The target is an HTH iclR-type domain-containing protein from Sphingomonadales.

Target sequence: MASGTFDTRFGKLHALHSDALTRYLVECRHACDGDLDLFLIMAIIGERTFSAPRAPDSMSHDEFVTGTVGKIAPQPINLQSIADFSGIPRETVRRKLEILIGRGWVQRGEHGYVTATDVANHDLADLTSSTVRYLAAIETMLESQTVRSEV

Starting minibinder: SKEDALENARYMRDIFMRLFGDHLTDEDRERLNAALEEARENAEDSREVYSIMRKANKEVARQVVERAEESPDVSGEEVAELKELRKQMM

This is the structural model for those sequences.
Amino acid sequence: MASGTFDTRFGKLHALHSDALTRYLVECRHACDGDLDLFLIMAIIGERTFSAPRAPDSMSHDEFVTGTVGKIAPQPINLQSIADFSGIPRETVRRKLEILIGRGWVQRGEHGYVTATDVANHDLADLTSSTVRYLAAIETMLESQTVRSEV
Amino acid sequence: SKEDALENARYMRDIFMRLFGDHLTDEDRERLNAALEEARENAEDSREVYSIMRKANKEVARQVVERAEESPDVSGEEVAELKELRKQMM
């Protein structure tokens, strides 16, 4: 199994990752007015709207912020699935979805399924800039691990 | 599409009206309805529909809180709840 290198350095990697992750989570929290559950619900919907298997291989942050509607086929999600996945009570998810729809970040489609809007892409541009910084920290962390392992 | 966005703007209005409830005047409700009509008539795309509706919601929320702050009939606790709701809707 290829897990031994990561396990051998777990303490150092955990500390480095925890630093990057907590900085990112603070930005997530700020984007949703201190409500991490609101952020989590928005992120679940956003992932279904712009999912990894369907995302284009080439798209800059600037292009993403401009908008993704029409560039990818979304996989809409309903309230119960959000609640089941997140572990947030159904009634809490319902109230927070109303907030997200009221902000214009989420839109309803057929049968109560929801997707994210391009308003969300624009409004959350600072947050997705933080995503880039988090990914860069992970890349640096993994490059140092690979170099150390080879020596 | 613009048509899908207009349907969701109706949801935005309906949610806003329910959450602010009796704190809305008839004039406030007419402003929100006029914003939907402006979006239907003048918006070129979905993003503009949402922008028009968000702008109207923001202005009405501001006025609701201002009226509540000035009213002797609205408790400090009710004012705080309205301010929190305005923050959440923005």

All structures and binding outcomes here come from computation, not experiment.

## Lys87Arg

In the starting design, our first parent, Lys87 on binder helix 4 rests against target Asp33. Changing it to arginine is expected to make little difference, so lysine stays. Arginine keeps the charge and the contact and adds a hydrogen bond to the Asp33 backbone, while binder Met89 reaches target Ile99. These additions apparently count for little.

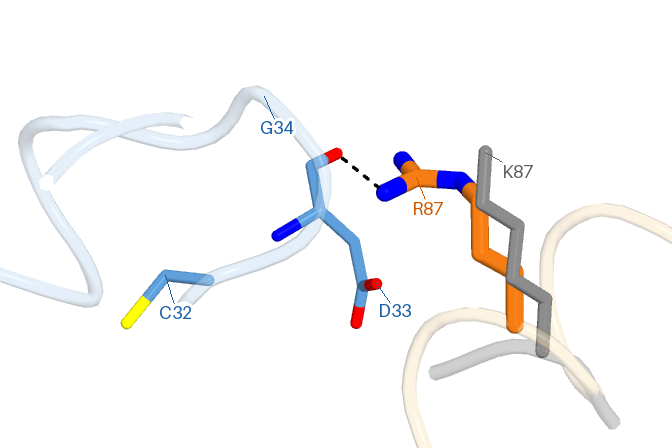
Lys87Arg beside target Asp33, with the old side chain in gray, the new one in orange and target residues in blue. Only one of the repeated predictions is pictured each time, with dashes for its possible hydrogen bonds; the description keeps to bonds found in a majority of the models.

## Arg47Pro

Arg47, on binder helix 3, touches target His122. Proline here is expected to hurt binding. The mutant cannot be placed reliably on the target, perhaps because proline lacks a backbone NH and disturbs the helix.

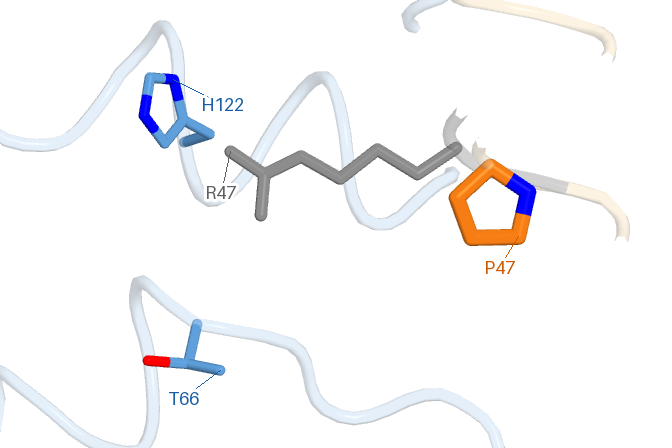
Arg47Pro with target Thr66 and His122.

## Asn8Trp

Asn8, on binder helix 1, contacts target Gln107 and hydrogen-bonds to the backbone of target Arg108. The swap to tryptophan is expected to hurt. No dependable binding mode emerges, and the indole may be too bulky for this polar spot.

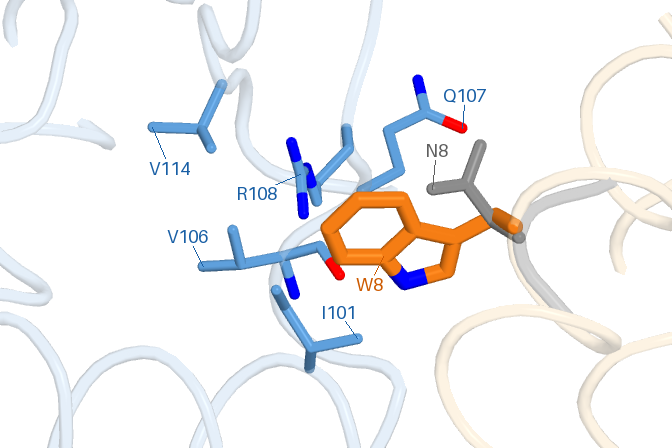
Asn8Trp laid onto the parent's pose, near target Gln107 and Arg108.

## Ile15Ala

Binder Ile15 lies on helix 1 against target Glu98 and Ile101. Trimming it to alanine is expected to help a great deal, and this mutant becomes the parent.

Alanine keeps both contacts. Binder Leu19 now meets target Glu98 and Ile99, and binder Met89 also reaches Ile99. The binder gives up its hydrogen bonds from Asn8 and Tyr50 to target Arg108 and Gln107, along with its His122 contact. The smaller side chain probably lets helix 1 settle against the target helix, outweighing those losses.

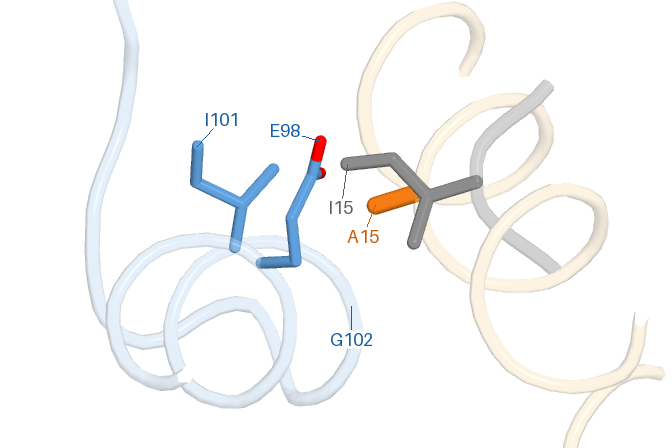
Ile15Ala facing target Glu98, Ile101 and Gly102.

## Met12Asn

Met12, on binder helix 1, covers Gly104 in a target loop. Asparagine is expected to hurt badly. The model loses confidence in the complex, plausibly because a short polar group cannot cover the backbone surface that glycine leaves exposed.

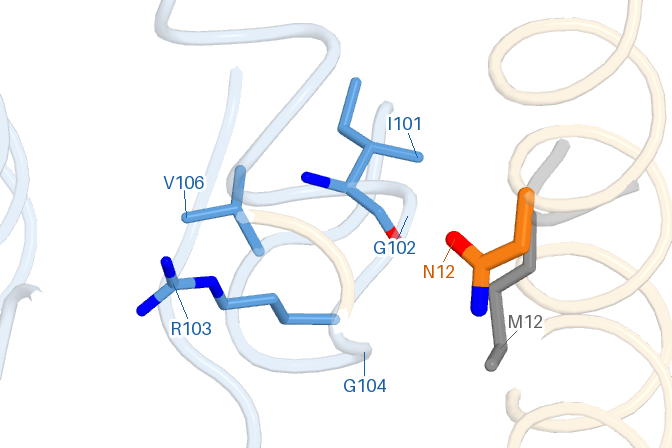
Met12Asn near target Gly102, Arg103 and Gly104.

## Leu19Phe

This mutation puts a ring where binder Leu19, on helix 1, meets target Glu98 and Ile99. It is expected to hurt severely. With no reliable pose to inspect, one guess is that the rigid ring does not fit the space leucine fills.

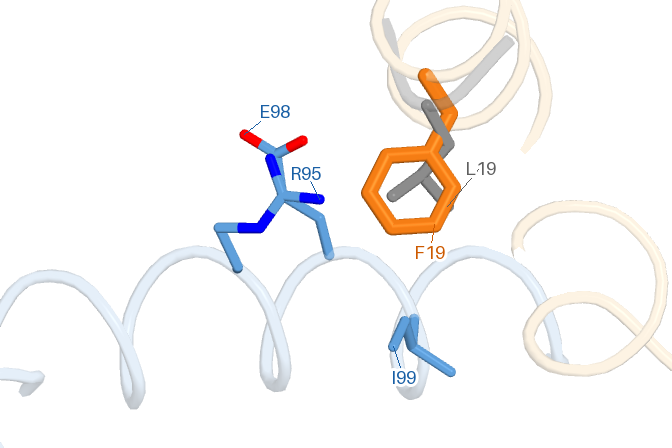
Leu19Phe with target Arg95, Glu98 and Ile99.

## Asn57Asp/Lys87Phe

Asn57 on binder helix 3 hydrogen-bonds to the backbone of target Gly102, and binder Lys87 touches target Asp33. Together, the mutations are expected to hurt.

Both new residues only graze their partners. Binder Ala15 loses target Glu98, though binder Arg54 gains a hydrogen bond to the target Arg103 backbone. Aspartate cannot donate to a backbone carbonyl as an amide can, which may matter, but either mutation could be responsible.

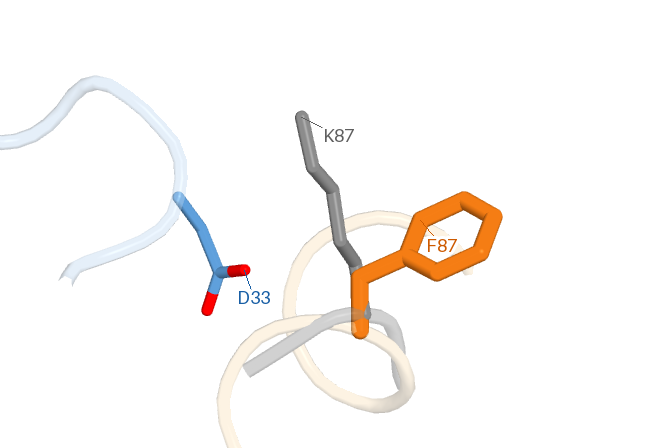
Lys87Phe next to target Asp33.

## Asn8Phe

In the current parent, binder Asn8 still lies against target Gln107. Phenylalanine is expected to hurt a lot. As with tryptophan, the binding mode becomes uncertain, suggesting that large aromatics do not suit this position.

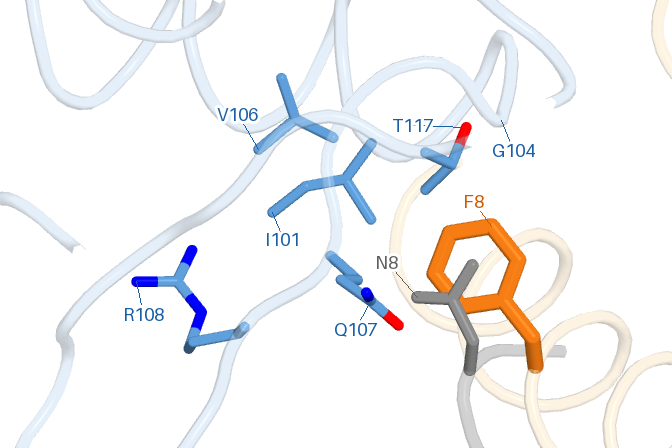
Asn8Phe near target Gly104, Gln107 and Arg108.

## Tyr11Val/Ala15Val

On binder helix 1, Tyr11 leans on target Arg108, and Ala15 on target Glu98 and Ile101. Making both valine is expected to hurt greatly.

Val11 scarcely reaches the target, Val15 keeps only Glu98, and binder Leu19 loses target Ile99. Branching at position 15 may push the helices apart, and valine is a poor helix former, but the two effects cannot be separated.

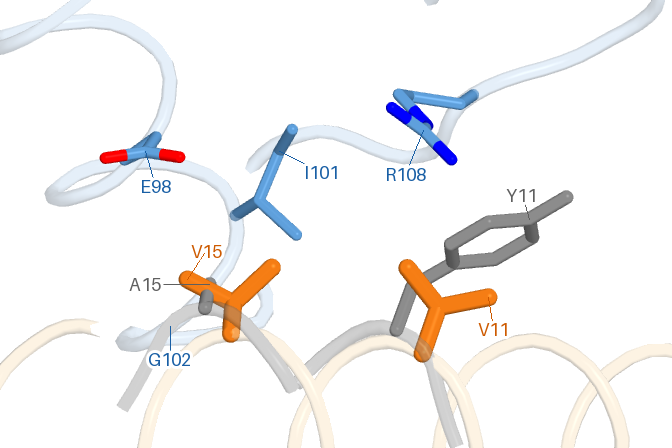
Tyr11Val/Ala15Val with target Glu98, Ile101 and Arg108.

## Gln88His

Gln88, on binder helix 4, touches target Ile99 and uses its backbone to hydrogen-bond to target Arg103. Histidine is expected to help, and it joins Ala15 in the parent.

Both interactions survive, and the new residue adds a hydrogen bond to target Asp33 while nestling against Asp33 and Leu38. Imidazole likely suits this mixed patch because it offers both a flat face and polar nitrogens.

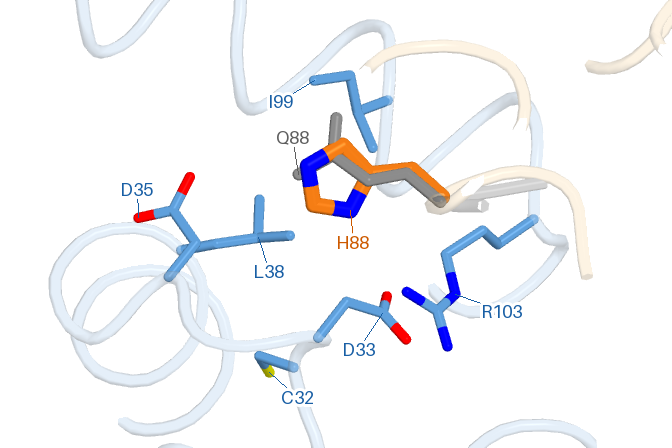
Gln88His among target Asp33, Leu38, Ile99 and Arg103.

## Met12Thr

Here threonine replaces binder Met12 over target Gly104. The change is expected to hurt sharply, and no trustworthy complex forms. Like asparagine, threonine is probably too short and polar to stand in for methionine.

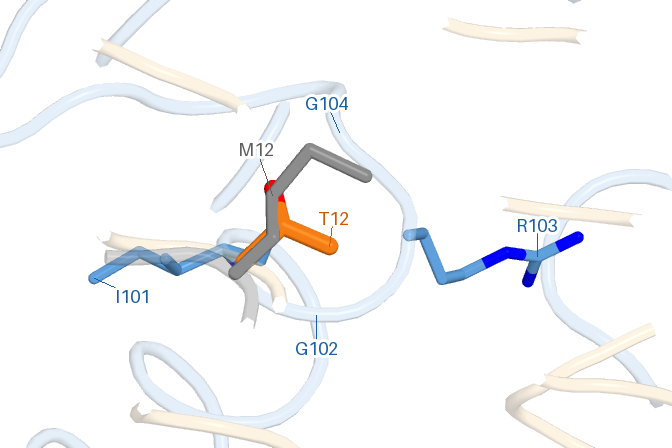
Met12Thr beside target Ile101 through Gly104.

## Tyr11Asn/Asn57Gln

Binder Tyr11 contacts target Arg108, while binder Asn57 bonds to the target Gly102 backbone. This pair is expected to help, and both mutations are carried forward.

Asn11 only brushes target Ile101, Gln57 preserves the hydrogen bond, and binder Met12 extends onto Gly102. The tyrosine contact seems dispensable here. A longer amide at 57 might allow a better fit, though neither mutation is tested alone.

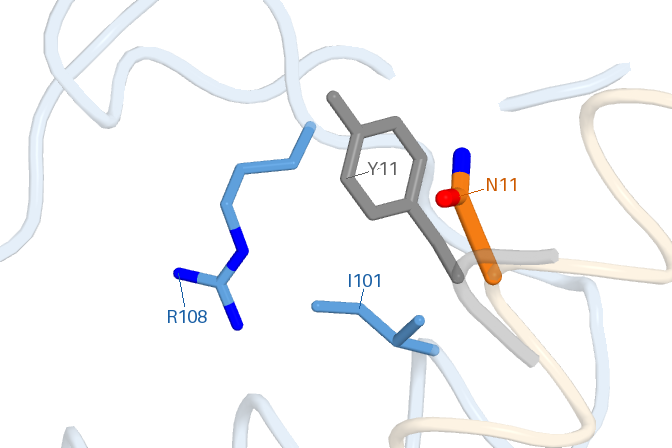
Tyr11Asn with target Ile101 and Arg108.

## Met12Leu/Arg54Met

Binder Met12 now spans target Gly102 and Gly104. Arg54, on binder helix 3, hydrogen-bonds to the target Arg103 backbone and forms a salt bridge with target Asp123. Replacing both is expected to hurt badly.

Leucine still covers both glycines, but Met54 hardly meets the target, and binder Met89 loses target Ile99. The loss of arginine's polar interactions is a plausible cause, although leucine may contribute.

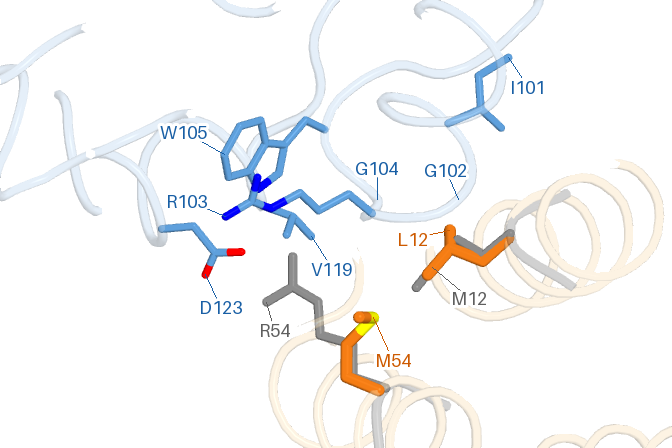
Met12Leu/Arg54Met with target Gly102, Arg103, Gly104 and Asp123.

## Met12Ile/Ala15Gly

This mutant alters binder Met12, over the two target glycines, and binder Ala15, against target Glu98 and Ile101. It is expected to hurt severely.

Ile12 touches target Ile101 and Gly102 but misses Gly104, and Gly15 makes almost no contact. Binder His88 and Met89 lose target Leu38 and Ile99, respectively, while binder Arg47 regains target His122. Glycine may remove a useful methyl and loosen the helix, and isoleucine may lack the necessary reach.

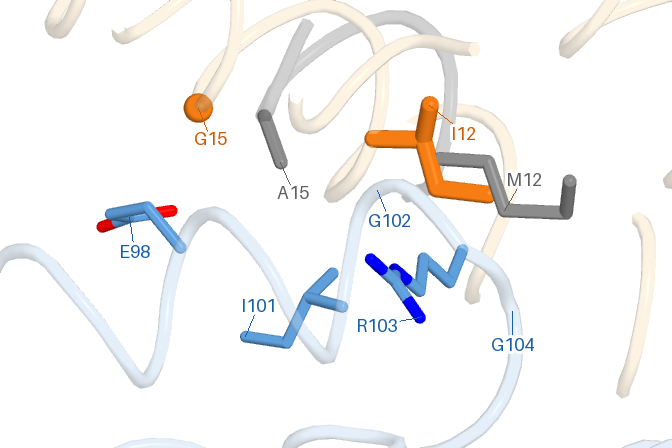
Met12Ile/Ala15Gly facing target Glu98, Ile101, Gly102 and Gly104.

## Met12Gln/Ala15Asn

The same two binder residues, covering target Glu98, Ile101 and the glycines, now become amides. The combination is expected to hurt a great deal. The binder's placement becomes unreliable, possibly because burying polar groups here costs hydration without supplying good hydrogen bonds.

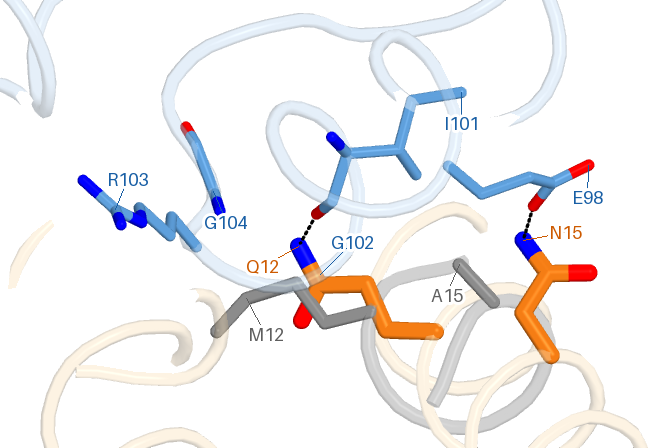
Met12Gln/Ala15Asn with target Glu98 and Ile101 through Gly104.

## Arg10Glu/His88Asn

Arg10 on binder helix 1 has no consistent target contact, whereas binder His88 engages target Asp33, Leu38 and Ile99. Mutating the two is expected to hurt.

Glu10 remains uninvolved. Asn88 touches Ile99 and bonds through its backbone to target Arg103, but loses Asp33 and Leu38, and binder Ala15 loses target Glu98. Removing the ring is the likelier cause, though the charge reversal could also matter.

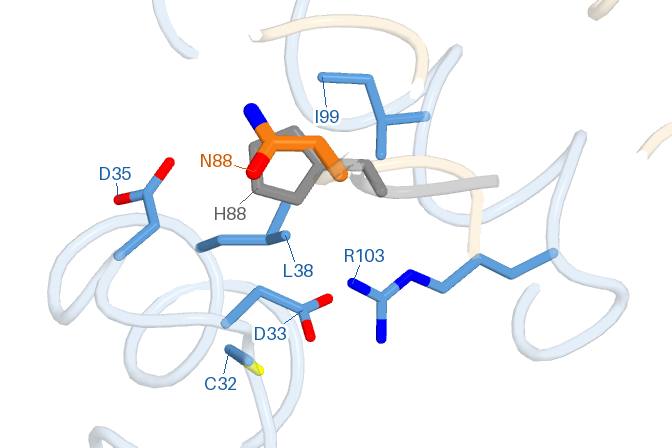
His88Asn among target Asp33, Leu38, Ile99 and Arg103.

## Glu70Arg/Met89Phe

Glu70 on binder helix 3 makes no lasting contact with the target, and Met89 on binder helix 4 touches target Ile99. The double mutant is expected to help and becomes the parent.

Arg70 likewise finds no steady partner, while Phe89 lies on target Gly102 and Arg103. Binder Lys87 lets go of target Asp33, and binder His88 of target Leu38. The flat ring may cover the end of the target helix well enough to compensate, but a contribution from Arg70 cannot be excluded.

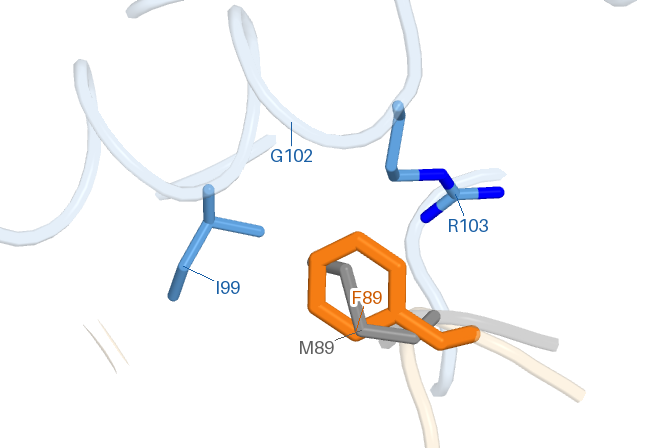
Met89Phe near target Ile99, Gly102 and Arg103.

## What the predictions favor

The best design carries Tyr11Asn/Ile15Ala/Asn57Gln/Glu70Arg/Gln88His/Met89Phe. It has a confidently modelled interface and is predicted to bind far better than the starting design.

Final sequence: SKEDALENARNMRDAFMRLFGDHLTDEDRERLNAALEEARENAEDSREVYSIMRKAQKEVARQVVERAERSPDVSGEEVAELKELRKHFM

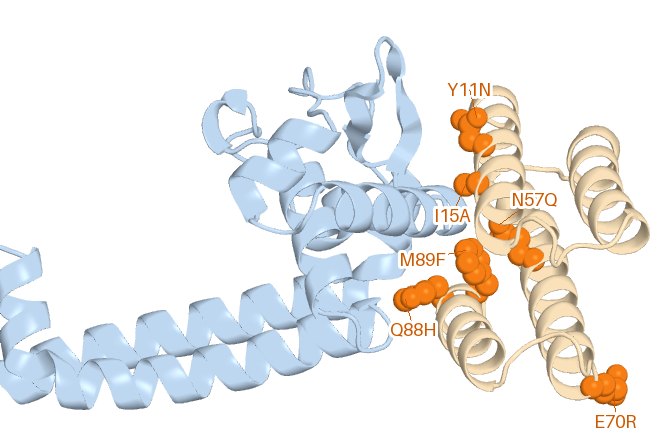
The final complex, with the target in pale blue, the binder in pale orange and the mutated side chains as orange spheres.

The predictions favor a binder that fits closely around the target stretch from Glu98 to Gly104. On binder helix 1, that means a small alanine at 15, a long, flexible methionine at 12 over the target glycines, and leucine at 19 against target Glu98 and Ile99. At either side, binder Asn8 hydrogen-bonds to the target Gly104 backbone and binder Arg18 pairs with Glu98.

On helix 3, the favored residues are hydrogen-bond donors: Arg54 for target Asp123 and the Arg103 backbone, and an amide at 57 for the Gly102 backbone. Binder Tyr50 adds packing against target Val119. On helix 4, histidine at 88 bridges target Asp33 and Ile99, with binder Leu85 and Phe89 supplying nonpolar cover.

The models disfavor large aromatics at binder positions 8 and 19, short polar residues at 12, and proline at 47. Every replacement of Met12, Ala15, Arg54 or His88 is also expected to hurt, although the evidence for the last three comes from double mutants.